The surface we are looking at is an exposed strand, with the loops and helical stretch around it, on a pili assembly chaperone N-terminal domain-containing protein from Acinetobacter. A 72-residue minibinder lays one of its own strands alongside it.

Here is the target: MKKIIAFLVSSLCYASASYAGVSIDPVQMYINSQAKQRTTTLTLESTDETEAKIFEIKAFKWTQQGNGENVLVPDDTLILNPKNFILQPNGKQTIRVGFNRPLESVLTGNQEGAWRILVEEIPQAVKETSVNFLLSFNLPLFVGKQEDTNVKFNIENNRLVAQNQANSHVQINNLKIVDANKKEVFKADTMAYLLAKMNYSYELNGTKIADPKKYTVQFFTDKNDNMVELKFSD

And here is the starting binder, our first working design: MADKYDLHVEVRNLETGELVVDRDLTIDTSEEEIPPDDPLPKGTYQIRLLVFNMPPGKPKPVDYKPPLPEAD

Here is the predicted structure of the unmutated complex.
């Protein structure tokens, strides 16, 4: 009974976005403003041989506060088709996501817009004294033009501040700070999404960076395979 | 594989309606230790797991998979 979290973690290791008989593709959605496209698709597939599952789909406009805190506001302007469905055993369901109007009426200038698509399993009739497991996904949708990674790092108020200079998002993973001998002095515990032109603050947890010029920030992104290595900005 | 997932976990006792677990959790699947949870009393429970940030796996190109409808 007390190993529920360990069970969940083990299941995640064997399936990219697949667990409890459900996989989802893609894990990040894009609508390219440079094309005349207004929609994209998301596919759920059941690997459960016996039981159907019921899902409901919701959309939220996604913004961030100045420190990177996420703000999600329900958004009725994003079209979801279907809005709910039954996923049959071994079945597939494609969901169309997008807008019924030109993207220039949805976006502000050249800046990428962001949404979250909540794919939520709905409870069915409860079995007796069993554990009833429900799986949900909250997936990003990015609308606009994608730009290359363009991030600056500074130390401010004893925190590591990342500033996204691009007009599109970046997901920063496995962030480290190394010294002049390439020895790790800090490792971030979190992944971070930085929306277009937004900042994110990392807690340094006692790590002291007295002379930033002697250090290098290393990280990976969702935009390429190669590690990015940057000096602190002035 | 050193990948992080951001999860939200809810555990509700369906007999009382009480939400007995309601927490955010970041899991790194390359780590060997999972913090133990308190045991749950016997009963009927609903466990809701929300996955809201996932590792990119391979970096995806900036293009996307099956776009289409076509406004032409």
């Amino acid at each position: 009974m007390k190993k529920i979290i360990a069970f969940l973690v083990s299941s995640l290791c064997y399936a990219s976005a697949s667990y409890a008989g459900v996989s989802i593709d893609p894990v990040q959605m894009y609508i390219n403003s440079q094309a005349k496209q207004r929609t994209t698709t998301l596919t759920l597939e059941s690997t459960d041989e016996t039981e159907a599952k019921i899902f409901e789909i919701k959309a939220f406009k996604w913004t961030q506060q100045g420190n990177g805190e996420n703000v999600l506001v329900p958004d009725d302007t994003l079209i979801l088709n279907p809005k709910n469905f039954i996923l049959q055993p071994n079945g597939k369901q494609t969901i169309r996501v997008g807008f019924n109007r030109p993207l220039e009426s949805v976006l502000t200038g050249n800046q990428e817009g962001a949404w979250r698509i909540l794919v939520e399993e709905i409870p069915q009739a409860v079995k007796e004294t069993s554990v009833n497991f429900l799986l949900s996904f909250n997936l990003p949708l990015f609308v606009g033009k994608q730009e290359d990674t363009n991030v600056k790092f500074n130390i401010e108020n004893n925190r590591l501040v990342a500033q996204n200079q691009a007009n599109s998002h970046v997901q920063i993973n496995n962030l480290k700070i190394v010294d002049a001998n390439k020895k790790e002095v800090f490792k971030a515990d979190t992944m971070a999404y930085l929306l277009a032109k937004m900042n994110y603050s990392y807690e340094l947890n006692g790590t002291k960076i007295a002379d930033p010029k002697k250090y290098t920030v290393q990280f990976f992104t969702d935009k390429n395979d190669n590690m990015v290595e940057l000096k602190f900005s002035d | 594989m050193a990948d992080k997932y951001d999860l939200h976990v809810e555990v509700r006792n369906l007999e009382t309606g009480e939400l007995v677990v309601d927490r955010d959790l970041t899991i790194d699947t390359s780590e060997e230790e999972i913090p133990p949870d308190d045991p749950l009393p016997k009963g009927t429970y609903q466990i809701r797991l929300l996955v809201f940030n996932m590792p990119p796996g391979k970096p995806k190109p900036v293009d996307y998979k099956p776009p289409l409808p076509e406004a032409d």

The structures and the effect of every edit come from computation, with nothing measured. Edited residues are always the binder's, and the partners they touch are the target's.

## Positions 51 and 52

We begin on the pairing strand, with p.Val51Ala and p.Phe52Leu. Val51 pairs its backbone with Ser136 and Asn138 and rests against Phe137; Phe52 meets Asn138, and its backbone hydrogen-bonds to Arg116. If these edits are made, the binder is predicted to bind worse. No reliable pose emerges, perhaps because smaller side chains support the strand less well.

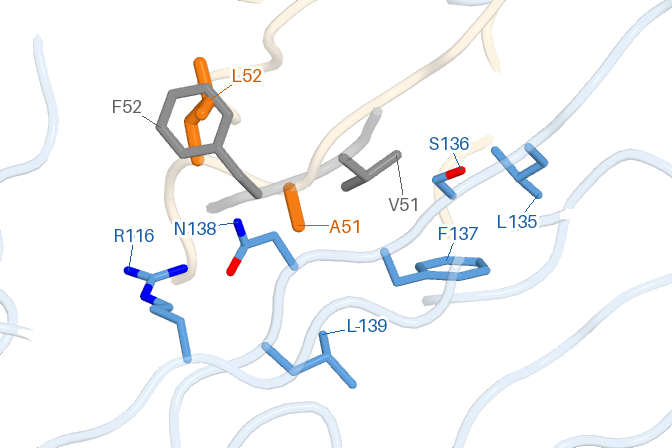
Edits p.Val51Ala and p.Phe52Leu on the earlier pose, old side chains gray and new orange, with target residues including Arg116 and Phe137 blue. In every panel, a dashed line is a polar contact in that particular model; the text counts only contacts that most of the models share.

## Positions 26 and 48

Next come p.Thr26Trp and p.Arg48Ile. Thr26, on another strand, grazes Asp189; Arg48, on the pairing strand, forms a salt bridge with Glu120, hydrogen-bonds to Glu121's backbone and lies against Leu134. It would seem that the pair leaves predicted affinity far lower. The binder's placement becomes uncertain, and either edit could be responsible.

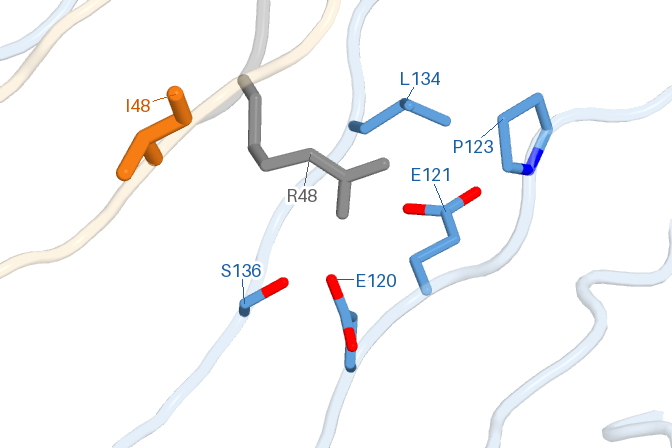
Edit p.Arg48Ile on the earlier pose, near target Glu120, Glu121 and Leu134.

## Position 45

Now take p.Tyr45Arg, where the pairing strand begins with backbone bonds to Ser130 and Asn132. What this does, basically, is reduce predicted binding. There is no dependable pose to inspect, but tyrosine may steady this end better.

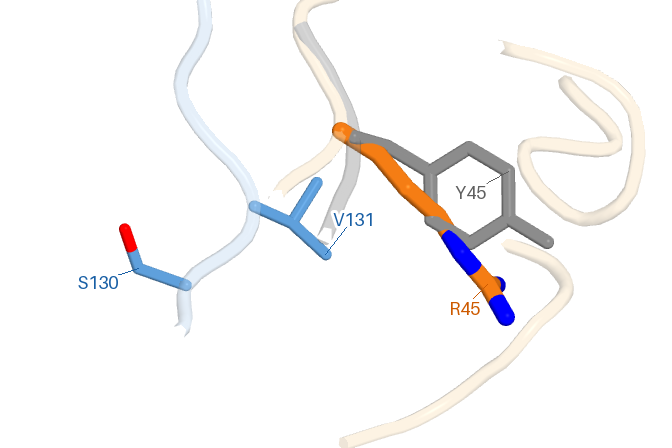
Edit p.Tyr45Arg beside target Ser130 and Val131.

## Positions 45 and 49

This variant combines p.Tyr45Thr, at that same site, with p.Leu49Phe. Mid-strand, Leu49 pairs with Leu134 and Ser136 and nestles among Leu8, Phe133 and Leu135. Modelled recognition is far poorer than in the working design. The pose is unresolved; a ring might crowd that hydrophobic patch, though neither edit is isolated.

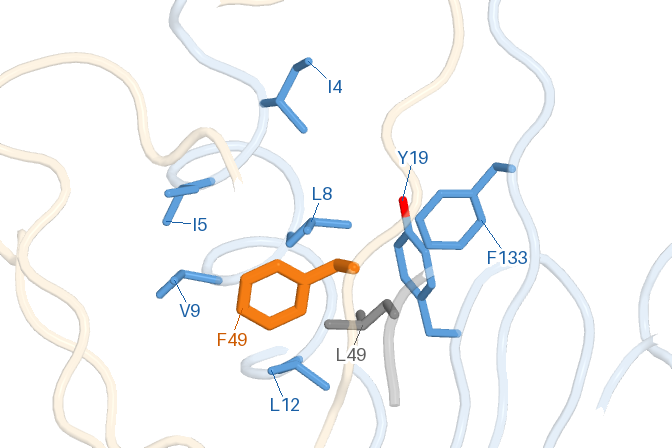
Edit p.Leu49Phe on the earlier pose, near target Leu8, Leu12 and Phe133.

## Positions 64 and 67

Consider p.Tyr64Phe and p.Pro67Arg. Tyr64, in a loop, touches Tyr30; Pro67, in a later strand, has no steady partner. If we make both edits, the binder is expected to bind better, and this becomes the working design. The pose shifts: Phe64 meets Leu12, Phe133 and Leu135, while Arg67 touches Phe7 and Ser11, its backbone hydrogen-bonding to the latter. Losing the hydroxyl plausibly suits the ring's oily surroundings, but either edit may contribute.

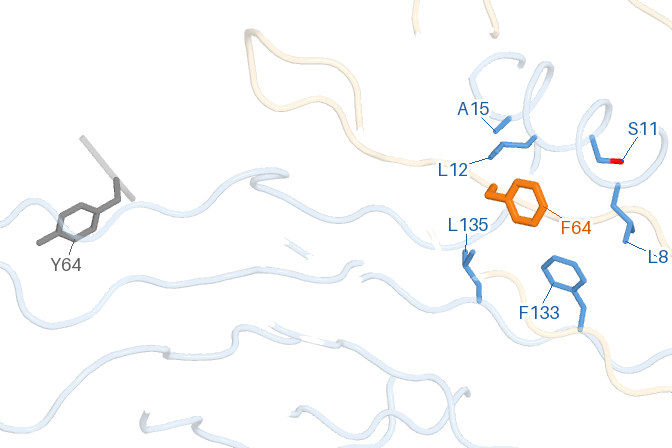
Edit p.Tyr64Phe, with the old binder on the new pose, near target Leu12, Phe133 and Leu135.

## Positions 4, 32 and 33

Here we have p.Lys4Leu, p.Glu32Ile and p.Glu33Asp. Loop residue Lys4 hydrogen-bonds to Ala188's backbone; the two strand glutamates lack stable contacts. Together they seem to leave predicted affinity higher, so we carry all three forward. Leu4 rests on Thr190 and binder Met1 reaches Asn174, although some contacts with target Ile5, Val9 and Leu12 disappear. Positions 32 and 33 remain unengaged, so the new packing is a possible, unproven explanation.

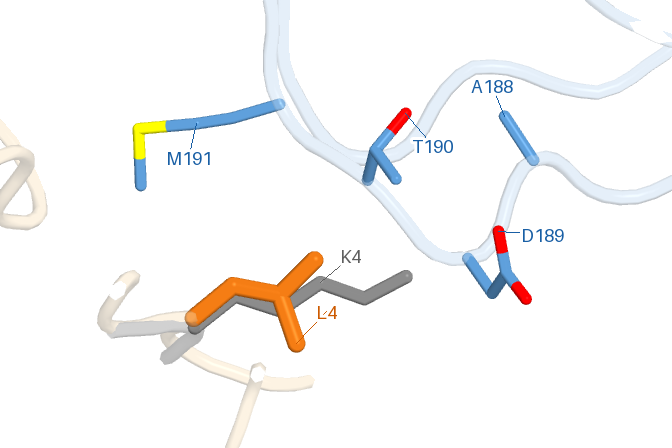
Edit p.Lys4Leu near target Ala188 and Thr190.

## Position 70

The edit p.Glu70Ile changes a loop residue with no lasting contact. What it does, basically, is boost computed binding, and we keep it. Ile70 only brushes Ser130 and Val131, so the contacts do not really explain the gain.

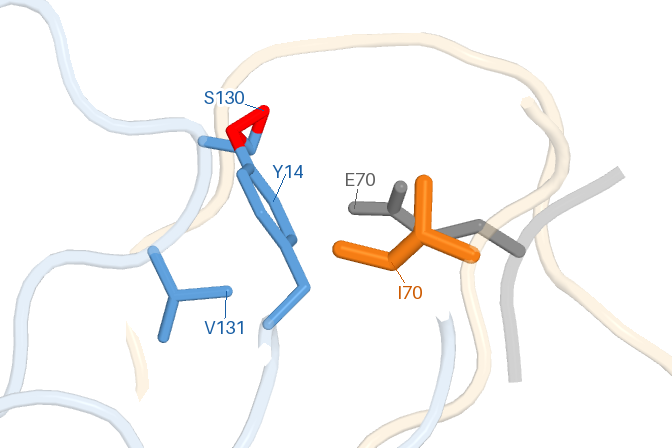
Edit p.Glu70Ile near target Tyr14, Ser130 and Val131.

## Positions 44, 50 and 60

Now come p.Thr44Met, p.Leu50Trp and p.Lys60Trp. Leu50 lies across Ser136, Phe137 and Asn138; in the loops, Thr44 skims the Thr129 region, and Lys60 skims Ser23 and Ile24. In this variant, predicted recognition about equals that of the working design, which stays. Trp50 hydrogen-bonds to Glu120, Trp60 meets Leu135 and Phe137, and Met44 remains peripheral. Packing lost at position 50 may offset those additions.

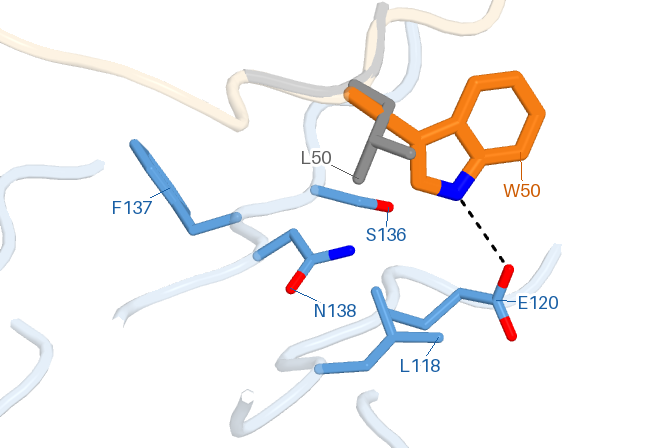
Edit p.Leu50Trp near target Glu120, Ser136 and Asn138.

## Positions 48, 55 and 68

Take p.Arg48Ala, p.Pro55Glu and p.Leu68Lys. Arg48 engages Glu120 and Leu134; in the loops, Pro55 grazes Val27 and Met191, and Leu68 grazes Ala15. If these are made, the binder is predicted to bind far worse. It sits differently, with Ala48 just reaching Ser136, Lys68 brushing Phe133, and Glu55 unpartnered. Both variants lacking Arg48 suffer, which implicates it without isolating it.

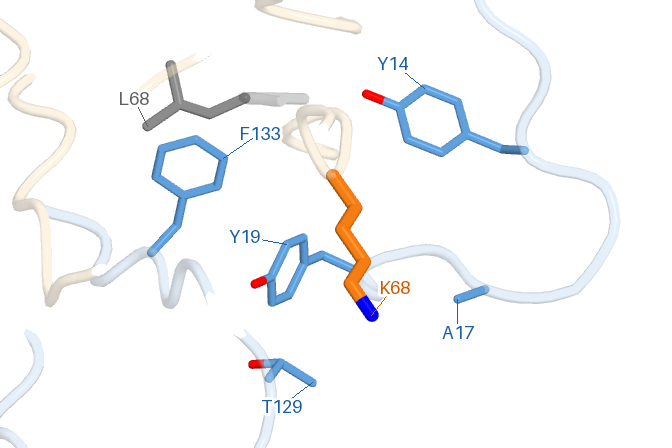
Edit p.Leu68Lys, with the old binder on the new pose, near target Tyr14, Tyr19 and Phe133.

## Positions 4 and 65

With p.Leu4Val and p.Lys65Arg, we change the leucine against Thr190 and an unengaged strand lysine. It would seem that predicted affinity stays about where it was, and neither edit is kept. Val4 lightly touches Met191, as Arg65 does Ala17 and Ser18, suggesting the Thr190 contact is dispensable.

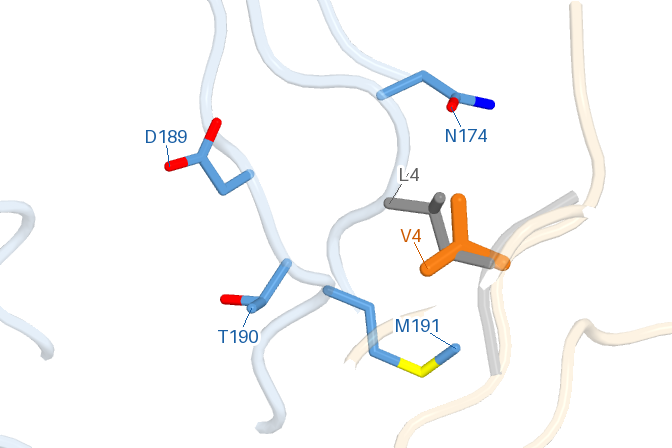
Edit p.Leu4Val near target Thr190 and Met191.

## Position 45 again

Here is p.Tyr45Thr alone, opposite Ser130 and Asn132. Basically, it reduces predicted binding. The backbone pairing survives and new hydrogen bonds appear, but the pose shifts. Since arginine also loses ground here, the aromatic ring may help position the strand.

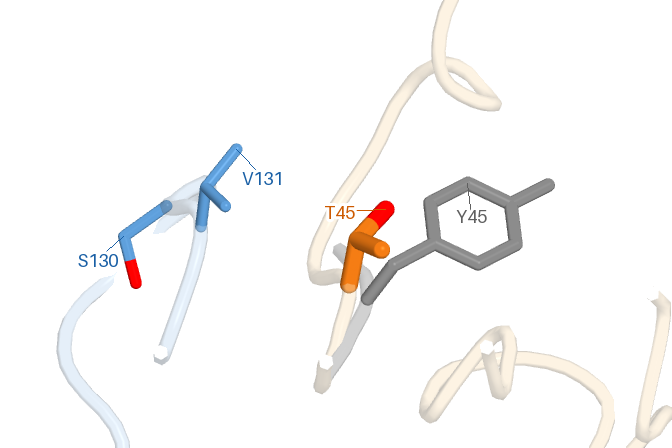
Edit p.Tyr45Thr beside target Ser130 and Val131.

## Position 58

The edit p.Lys58Glu reverses a loop charge that has no steady partner. In this variant, modelled recognition roughly matches the working design, which we retain. Glu58 is equally unengaged, probably explaining the indifference.

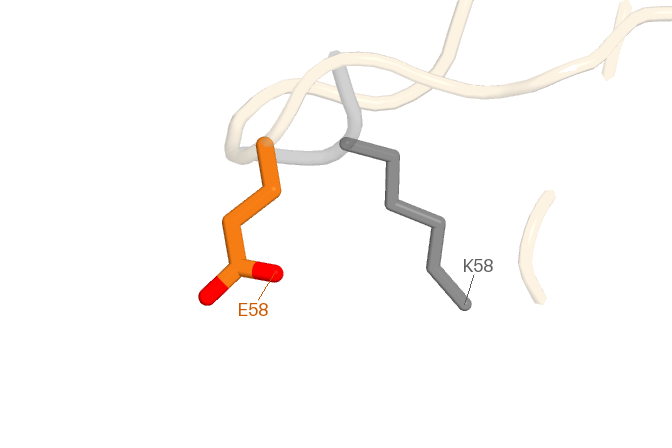
Edit p.Lys58Glu, with no target residue close enough to draw.

## Positions 4 and 66

Next are p.Leu4Trp and p.Pro66Gln. Leu4 sits against Thr190, and strand residue Pro66 against Phe133. If both are made, we expect weaker binding. Gln66 keeps Phe133, Trp4 merely skims Asn174 and Met191, and binder Leu50 loses Asn138. Tryptophan's bulk or the loss of proline's rigidity could be the cost.

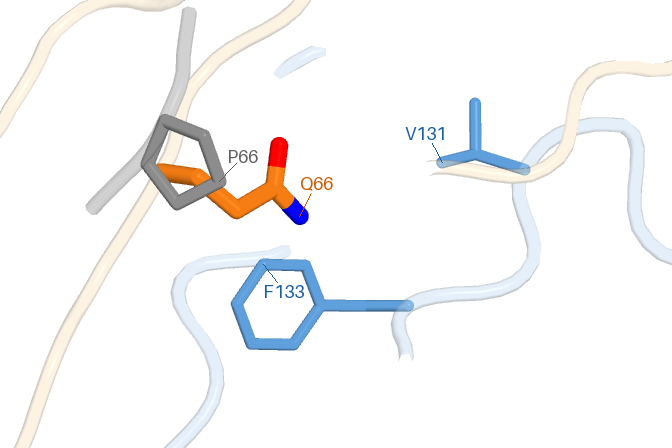
Edit p.Pro66Gln near target Val131 and Phe133.

## Positions 51 and 53

Back on the pairing strand, we have p.Val51Leu and p.Asn53Asp. Val51 touches Phe137; Asn53 hydrogen-bonds to Arg116 and rests against Met191 and Tyr193. These appear to leave computed affinity far lower. Yet Leu51 adds Leu135 and Asp53 makes a salt bridge with Arg116, while binder Leu14 loses Val126. The contacts hardly explain such a drop; partly burying a charge may be costly.

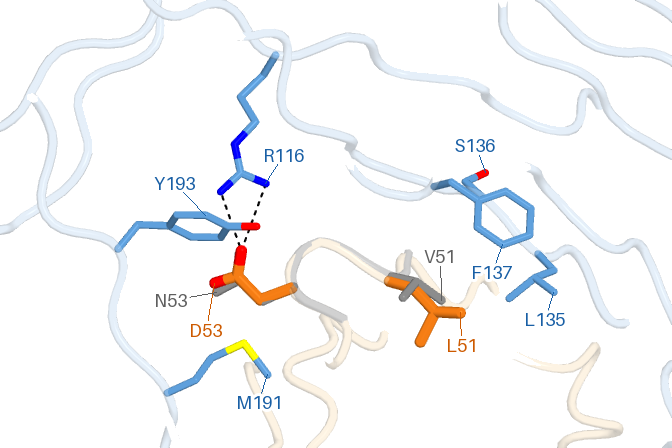
Edits p.Val51Leu and p.Asn53Asp near target Arg116, Phe137, Met191 and Tyr193.

## Position 46

Now p.Gln46Leu alters a strand residue lying against Leu134. What it does, basically, is leave predicted binding about as it was, so it is not carried forward. Leu46 touches Asn132 as well, while binder Arg48 loses its bridge to Glu120. Perhaps these cancel, or that bridge is not essential.

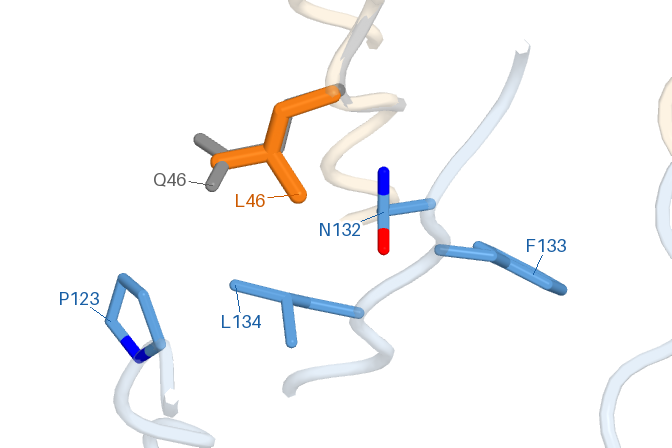
Edit p.Gln46Leu near target Asn132 and Leu134.

## Positions 2, 53 and 56

Consider p.Ala2Lys, p.Asn53Met and p.Pro56Ser. Asn53 engages Arg116, Met191 and Tyr193; in the loops, Ala2 grazes Asn174 and Pro56 rests on Asp222. In this variant, predicted recognition is far poorer than in the working design. The pose shifts, Lys2 has no stable partner, and Met53 and Ser56 make only glancing contacts. Position 53 may need a small, neutral, polar residue, though it never changes alone.

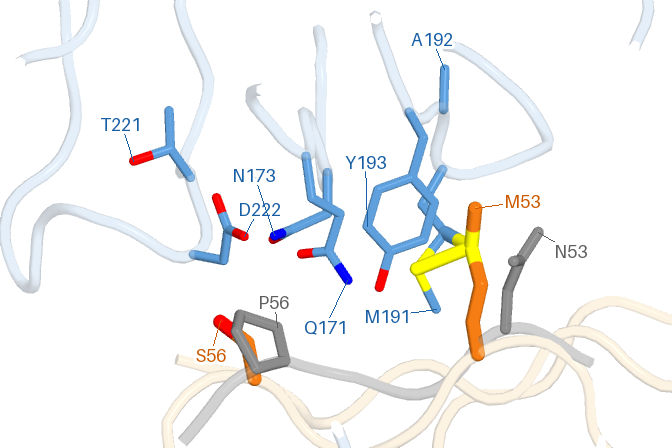
Edits p.Asn53Met and p.Pro56Ser near target Met191, Tyr193 and Asp222.

## What this target wants

The best design is the variant that adds p.Glu70Ile to p.Lys4Leu, p.Glu32Ile, p.Glu33Asp, p.Tyr64Phe and p.Pro67Arg. It is predicted to bind far better than the start, with a confidently modelled interface.

Here is its sequence: MADLYDLHVEVRNLETGELVVDRDLTIDTSEIDIPPDDPLPKGTYQIRLLVFNMPPGKPKPVDFKPRLPIAD

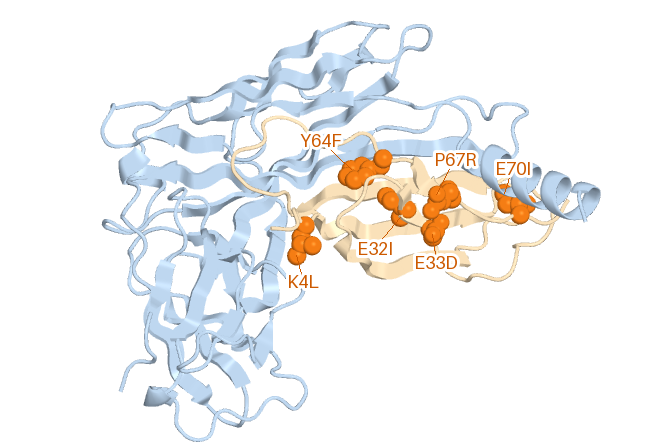
The whole final complex, target pale blue and binder pale orange, with side chains that differ from the start as orange spheres.

The predictions favor a binder strand, positions 45 to 53, paired along target Ser130 to Asn138. On the binder, they favor aromatic Tyr45, aliphatic Ile47, Leu49 and Val51 facing the hydrophobic patch, long, positive Arg48 toward target Glu120 and Leu134, and Phe52 and neutral Asn53 by target Arg116. Around that core, they lean toward nonpolar residues: a modest one at 4, phenylalanine at 64 and isoleucine at 70.

They disfavor replacing Tyr45 and, on evidence from combined edits, removing Arg48, resizing Leu49 or Val51, or making position 53 charged or greasy. Extra contacts alone are no guarantee of better predicted binding.